Mutations in a nanobody designed against an Arthrobacter UspA domain-containing protein

The target was a UspA domain-containing protein from an unclassified Arthrobacter, and the sequence used may represent a single domain. The site comprised two helical stretches and the loop residues following each.

Target sequence: MSIFAGYAHTPEGEAALDHAVGLALKDGVELIVFDLDEKTSDADRVYTPHADSPAVARVRQSGVDHRWLARSDRSDDAPDELLDAAQALDATTIVIGLRSRSRVGKFLLGSNAQRILLGARVPVIAVKAAHDEF

Starting nanobody (VHH): QVQLVESGGGLVQAGGSLRLSCAASGYTDDIVRMGWYRQAPGKERELVAGIAIINGKTYYADSVKGRFTISRDNAKNTVYLQMNSLKPEDTAVYYCAAYRLFGGLSIYWGQGTQVTVSS

Modelled complex:
């Protein structure tokens, strides 16, 4: 059993990562951080992120059991690879970032978020960035 | 929002025991994990032990397994760290931490309590 974070290097992606850390700590399960903005040549998609990344430091400091995954460097389809990994690693929940505003007054999902929502076989939690005042 | 007050630190000889306490107050209903971290001079702060509030699952650093025990009282607002078979390398400032998940994830820290283990 695991919690998956679809981690984009955006404010909403950082918020999603932090929420996923909280859920994994709450449930006492492994956190899988799938980095949507990175890629790896490793056959099992494991990669070692930059040690000085603030996100890496926050995850490590929390003490959550975790792994970092990224898409294959032979693929440009991060949402499908995330969904495949989530199924293979028995994800119970997927957490993703969501932009808080659409340009036409309607709520518009990013393409990665939409594809994850449509393809997920487990509950998806969409997290907005912490928003300063309006 | 959440205040954490540590107590129980002090000076002890190697092989001895200490019990640390951490009382949480304020907005405690959404705390998901409490734990103990330590920081020795010149080193990074490291997780020593943690406890998930909902299911009671515990976590220990390898360096303290079998010697330290984290526990929580029935009121769910206080955690303890029983430290047995203390070694000089356990000398550090020990910090209580609480992870709160309410909208976002927040981390709260106590002021720290010194533990010194003499050889």
């Amino acid at each position: 059993m695991s919690i998956f974070a679809g981690y984009a290097h955006t404010p909403e992606g950082e918020a999603a990562l932090d929420h996923a850390v909280g859920l994994a700590l709450k449930d006492g399960v492994e956190l899988i951080v799938f980095d949507l903005d990175e890629k790896t040549s490793d056959a099992d998609r494991v990669y070692t992120p930059h040690a000085d990344s603030p996100a890496v430091a926050r995850v490590r400091q929390s003490g959550v059991d975790h792994r970092w995954l990224a898409r294959s460097d032979r693929s440009d389809d991060a949402p499908d690879e995330l969904l495949d990994a989530a199924q293979a690693l028995d994800a119970t929940t997927i957490v993703i970032g969501l932009r808080s505003r659409s340009r036409v007054g309607k709520f518009l999902l990013g393409s990665n978020a939409q594809r994850i929502l449509l393809g997920a076989r487990v509950p998806v939690i969409a997290v907005k960035a912490a928003h300063d005042e309006f | 929002q959440v205040q954490l007050v540590e107590s129980g630190g002090g000076l002890v000889q190697a092989g001895g025991s200490l019990r640390l306490s951490c009382a949480a107050s304020g907005y405690t209903d959404d705390i998901v994990r409490m734990g103990w971290y330590r920081q020795a001079p010149g080193k990074e702060r490291e997780l020593v032990a943690g406890i998930a509030i909902i299911n009671g699952k515990t976590y220990y650093a390898d360096s303290v397994k079998g010697r330290f025990t984290i526990s929580r009282d029935n009121a769910k607002n206080t955690v303890y760290l029983q430290m047995n078979s203390l070694k000089p390398e356990d000398t550090a400032v020990y910090y209580c931490a609480a992870y709160r998940l309410f909208g976002g994830l927040s981390i709260y820290w106590g002021q720290g309590t010194q533990v010194t283990v003499s050889s």

Numbering is sequential along each chain and follows no antibody scheme. On the target, one part of the site ran from Asp18 to Gly28, and the other lay around Gln61, Ser62 and Gly63. All structures and effects on binding described here were computed, and none was measured. Each variant was made from, and compared with, the best design up to that point, called the parent. Mutations always refer to the nanobody.

(1) A52F in CDR2 was combined with Y99F in CDR3. Ala52 had grazed target Leu25 and Lys26, while Tyr99 lay against target Leu25 and Ser62. The pair was predicted to be strongly deleterious, and the starting design remained the parent. No reliable binding geometry emerged. A phenyl ring may have been too bulky at position 52, or the tyrosine hydroxyl may have mattered, but the two effects could not be separated.

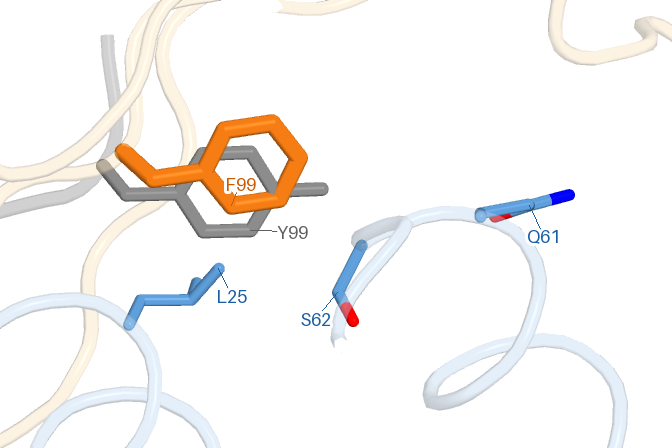
Y99F is shown with target Leu25, Gln61 and Ser62, with the old side chain in gray, the new one in orange and target residues in blue. Throughout, dashed lines are the polar contacts of just the one model drawn; the text counts only contacts that most of the models share.

(2) L101F replaced a CDR3 leucine that rested on target His19, Gly22 and Leu23. This variant was predicted to bind more tightly and became the parent. Phe101 kept those contacts and also reached target Lys26. Glycine leaves an open patch on a helix surface, and the broad ring probably covered the area around Gly22 more fully. Elsewhere, nanobody Lys57 exchanged its contacts with target Gly28 for a salt bridge to Asp65.

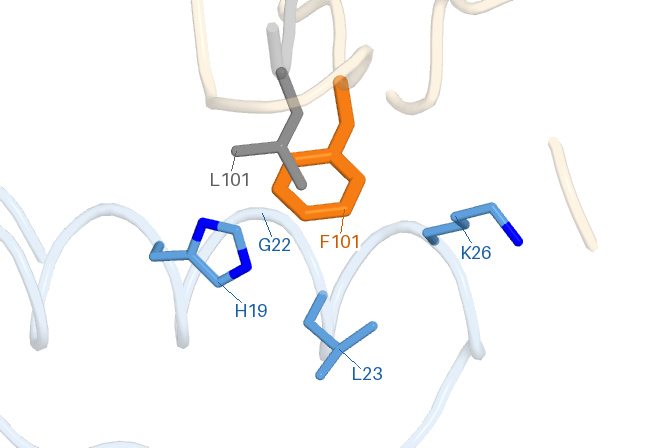
L101F is shown with target His19, Gly22, Leu23 and Lys26.

(3) I54V and K57H were made together in CDR2. Ile54 had only brushed target residues Leu25 to Gly28, and Lys57 formed the salt bridge to target Asp65. The combination was predicted to be beneficial, and both mutations were carried forward. In a shifted pose, His57 lay against target Gly63 and hydrogen-bonded to its backbone and to Asp65, while Val54 stayed peripheral. Nanobody Asp30 gained a salt bridge to target Lys26, and nanobody Arg33 moved its hydrogen bond from the backbone of target Ser62 to that of Gln61. The histidine contacts offered a plausible explanation, although neither mutation was tested alone.

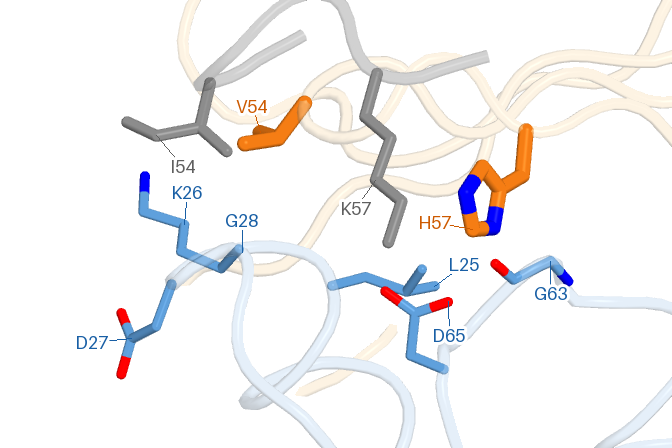
I54V and K57H are shown with target Leu25 to Gly28, Gly63 and Asp65.

(4) R33K in CDR1 was paired with Y59G in CDR2. Arg33 had hydrogen-bonded to the backbone of target Gln61 and touched Ser62, and Tyr59 leaned on target Gln61. Much weaker binding was predicted, so the parent was kept. The variant could not be placed on the target with confidence. Loss of the guanidinium group, the aromatic ring or both may have undermined the interface around Gln61.

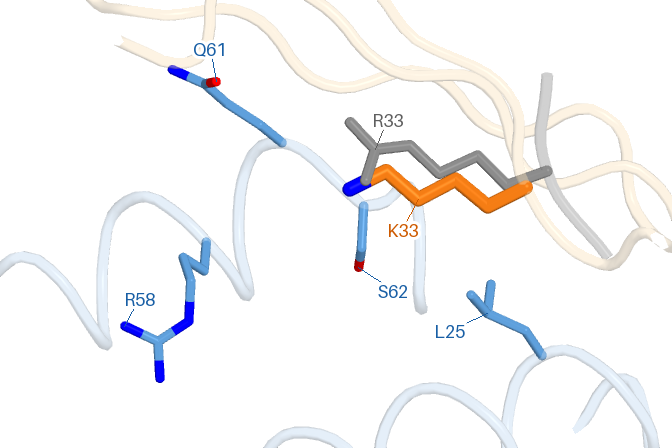
R33K is shown with target Leu25, Arg58, Gln61 and Ser62.

(5) F102S altered a CDR3 residue that had no persistent contact with the target. The mutation was predicted to be strongly deleterious and was dropped. Ser102 made no lasting contact either, but the Asp30 salt bridge to target Lys26 disappeared, as did hydrogen bonds from nanobody Asn55 and His57 to the backbone of target Gly63. Phe102 may have acted indirectly, by supporting the shape of CDR3.

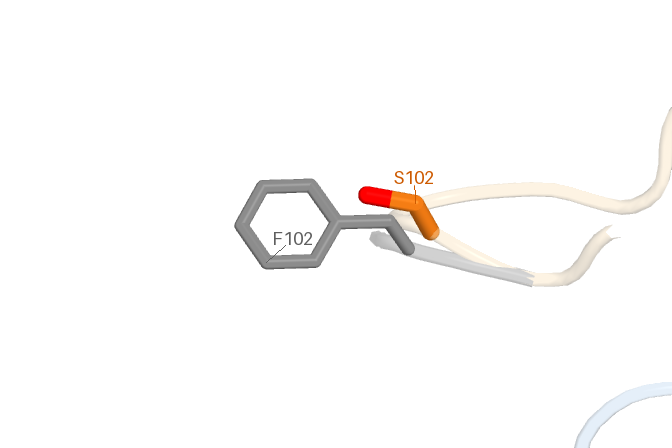
F102S is shown, with no target residue near enough to be drawn.

(6) V32N in CDR1 accompanied F101H in CDR3. Val32 had contacted target Leu25 and Lys26, and Phe101 covered target His19, Gly22, Leu23 and Lys26. The variant was predicted to bind far more weakly, and neither mutation was retained. No dependable pose was obtained. Both changes put more polar groups at nonpolar contacts, which probably raised the cost of shedding water, though the share due to each was unknown.

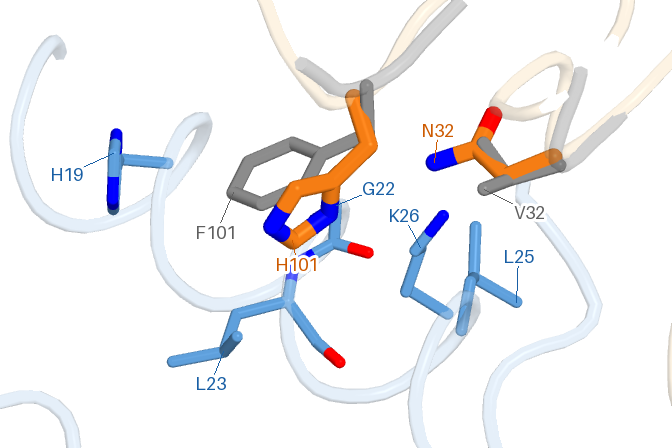
F101H and V32N are shown laid onto the parent's pose, with target His19, Gly22, Leu23, Leu25 and Lys26.

(7) G103P replaced a CDR3 glycine in marginal contact with target His19. A strongly deleterious effect was predicted, and the parent stood. Pro103 had no stable contact with the target, and the contacts alone did not account for so large an effect. Proline restricts the backbone and may have excluded a loop conformation open to glycine.

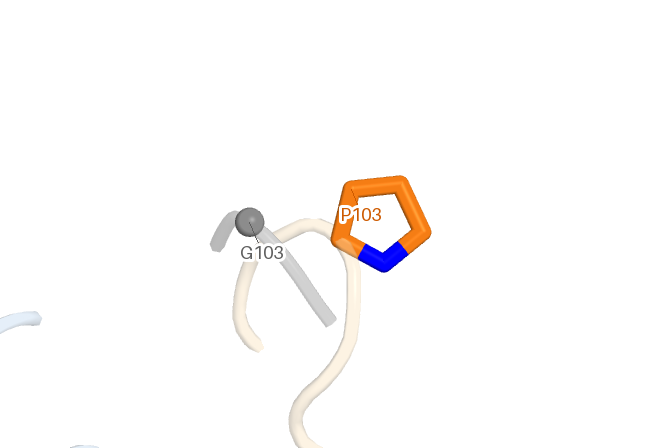
G103P is shown, with no target residue within drawing range.

(8) G103D changed the same glycine, which lightly touched target His19. Predicted binding was much weaker, so Gly103 was again kept. The variant yielded no trustworthy pose. Repulsion from target Asp18 was conceivable, but a need for glycine's small size or backbone freedom would explain both the proline and aspartate results.

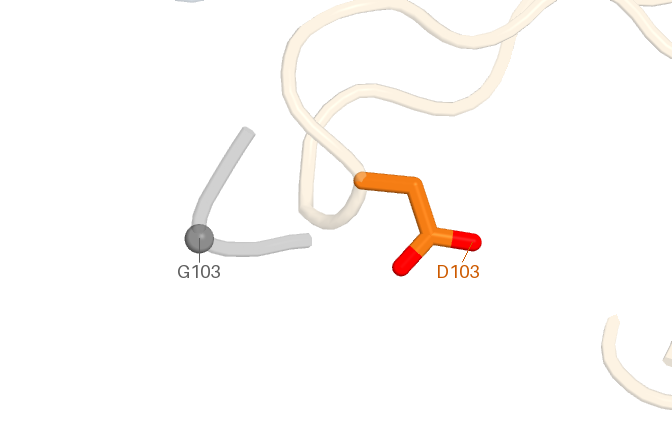
G103D is shown laid onto the parent's pose, with no target residue close enough to be drawn.

(9) V54E introduced a charge where valine had skimmed target Leu25, Lys26 and Gly28. The mutation was predicted to be highly deleterious and was not adopted. Glu54 settled against target Gly28 without forming a salt bridge to Lys26. Nanobody Asp30 lost its own bridge to that lysine, and Asn55 and His57 lost their hydrogen bonds to target Gly63. A carboxylate may have been poorly suited to a position near target Asp27.

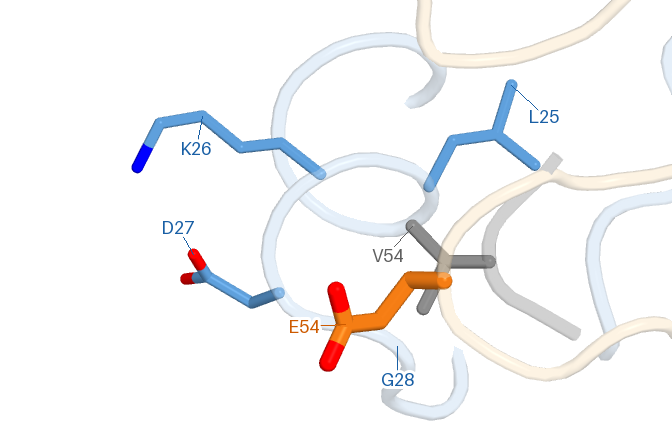
V54E is shown with target Leu25, Lys26, Asp27 and Gly28.

(10) D29H in CDR1 was combined with A52N in CDR2. Asp29 had made glancing contact with target Lys26, and Ala52 in this parent sat against target Gly63. The variant was predicted to bind more weakly and was set aside. His29 had no consistent partner, whereas Asn52 hydrogen-bonded to the backbone of target Leu25. The pose moved, and the salt bridge from nanobody Asp30 to target Lys26 was lost. Either removing a negative charge near that lysine or burying a polar amide could have been responsible.

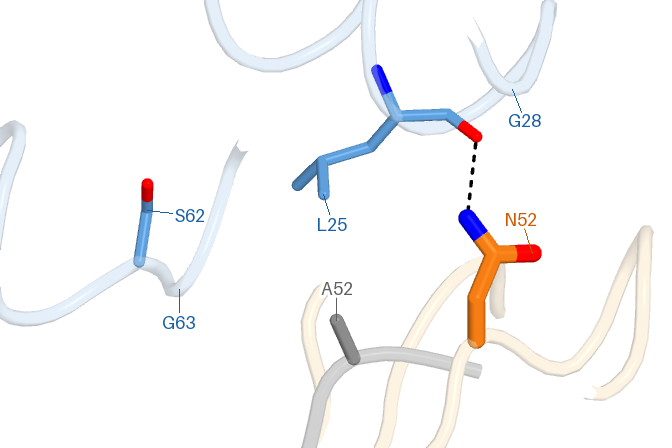
A52N is shown with target Leu25, Gly28, Ser62 and Gly63.

(11) A52I enlarged the alanine that sat against target Gly63. It was predicted to be beneficial, and this variant became the parent. Ile52 touched both Leu25 and Gly63 of the target, probably filling a nonpolar gap between the two parts of the site. Nanobody Tyr59 gained hydrogen bonds to the backbone of target Gln61 and Ser62. These gains apparently outweighed losses that included the Asp30 salt bridge and the Asn55 hydrogen bond to target Gly63.

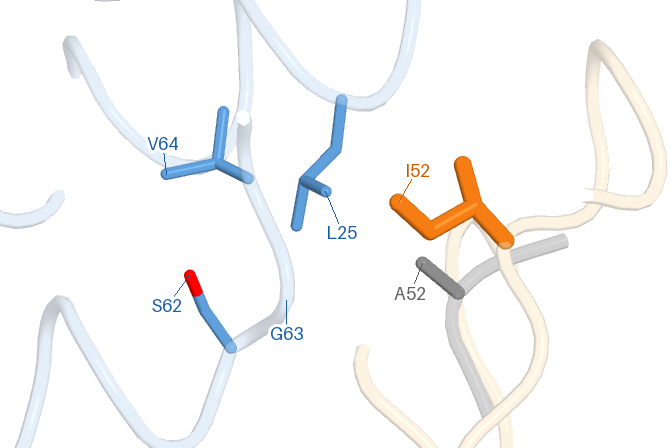
A52I is shown with target Leu25, Ser62, Gly63 and Val64.

(12) I52N exchanged the isoleucine spanning target Leu25 and Gly63 for a polar residue of similar size. The variant was predicted to bind much more weakly, and Ile52 was retained. Asn52 again hydrogen-bonded to the backbone of target Leu25, but nanobody Tyr59 lost its bonds to target Gln61 and Ser62, and nanobody Arg33 switched from the Gln61 backbone to that of Ser62. This single mutation suggested that a hydrogen bond was a poor substitute for hydrophobic packing here.

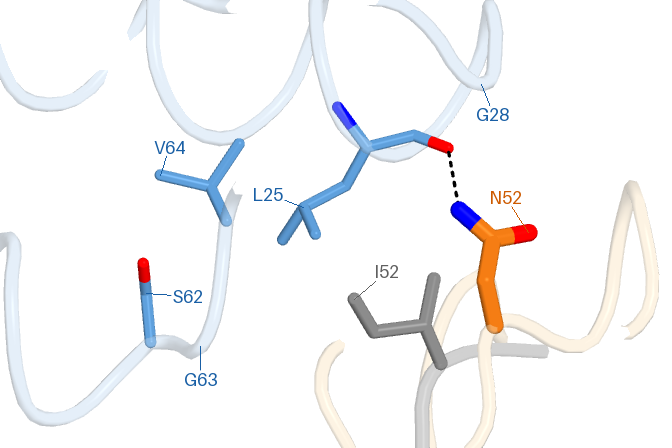
I52N is shown with target Leu25, Gly28, Ser62, Gly63 and Val64.

(13) F101A removed the ring that lay across target His19, Gly22, Leu23 and Lys26. The change was predicted to be strongly deleterious, leaving the parent in place. No well-defined complex was obtained. A methyl group presumably could not cover this helical face, in keeping with the earlier preference for phenylalanine over leucine.

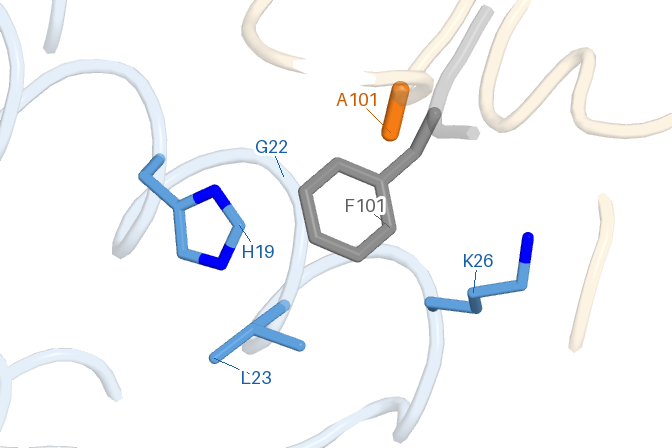
F101A is shown with target His19, Gly22, Leu23 and Lys26.

(14) R33K was combined with L105G in CDR3. Arg33 had hydrogen-bonded to the backbone of target Gln61, and Leu105 nestled against target Asp18, Val21 and Gly22. Far weaker binding was predicted, and both mutations were discarded. The position of the nanobody was left uncertain. Removing the leucine side chain probably cost helix packing, but R33K was also present in variant 4 and might have contributed in both cases.

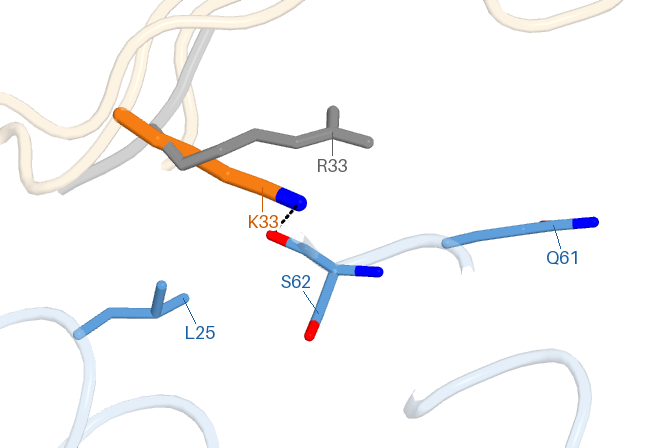
R33K is shown with target Leu25, Gln61 and Ser62.

(15) V32M and V54M lengthened two valines. Val32 had pressed on target Leu25 and Lys26, while Val54 only skirted target residues Leu25 to Gly28. The pair was predicted to be highly deleterious, and the parent was unchanged. No reliable pose was found. Since methionine is also nonpolar, its greater length or flexibility at one or both positions was the likelier cause.

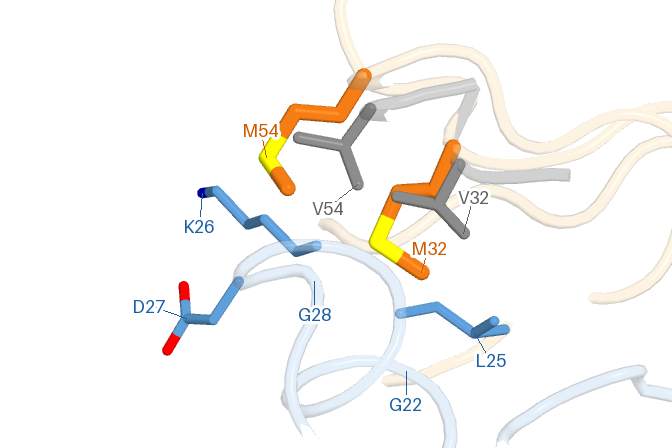
V32M and V54M are shown with target Gly22 and Leu25 to Gly28.

The best design overall was variant 11, which carried A52I, I54V, K57H and L101F. It was predicted to bind much more tightly than the starting nanobody, and its interface was modelled with confidence.

Final sequence: QVQLVESGGGLVQAGGSLRLSCAASGYTDDIVRMGWYRQAPGKERELVAGIIIVNGHTYYADSVKGRFTISRDNAKNTVYLQMNSLKPEDTAVYYCAAYRFFGGLSIYWGQGTQVTVSS

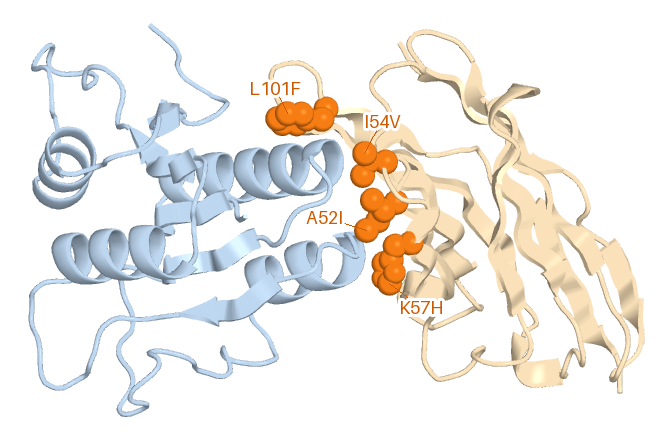
The whole final complex is shown with the target in pale blue, the nanobody in pale orange and the side chains that differ from the start as orange spheres.

Overall, the predictions favored a binder that laid nonpolar side chains along the target helix from Asp18 to Lys26 and offered hydrogen bonds to the target backbone from Gln61 to Gly63. The clearest preferences were for phenylalanine at nanobody position 101, over target Gly22, and for the branched aliphatic isoleucine at position 52, between target Leu25 and Gly63. Nanobody Val32, Tyr99 and Leu105 extended the packing on that helix, and framework Leu47 met target Gln61. Nanobody Arg33 and Tyr59 supplied the hydrogen bonds to the target backbone. None of these supporting residues was mutated alone, so their individual requirements were less certain, and Val54 and His57 were favored only as a pair.

The predictions argued against a small residue at position 101, a polar amide at 52 and an acidic residue at 54. They also disfavored combinations that made positions 32 and 101 more polar or lengthened 32 and 54. Finally, they favored keeping nanobody Phe102 and Gly103, which made little or no contact with the target but may have shaped the loop that presented Phe101 and Leu105.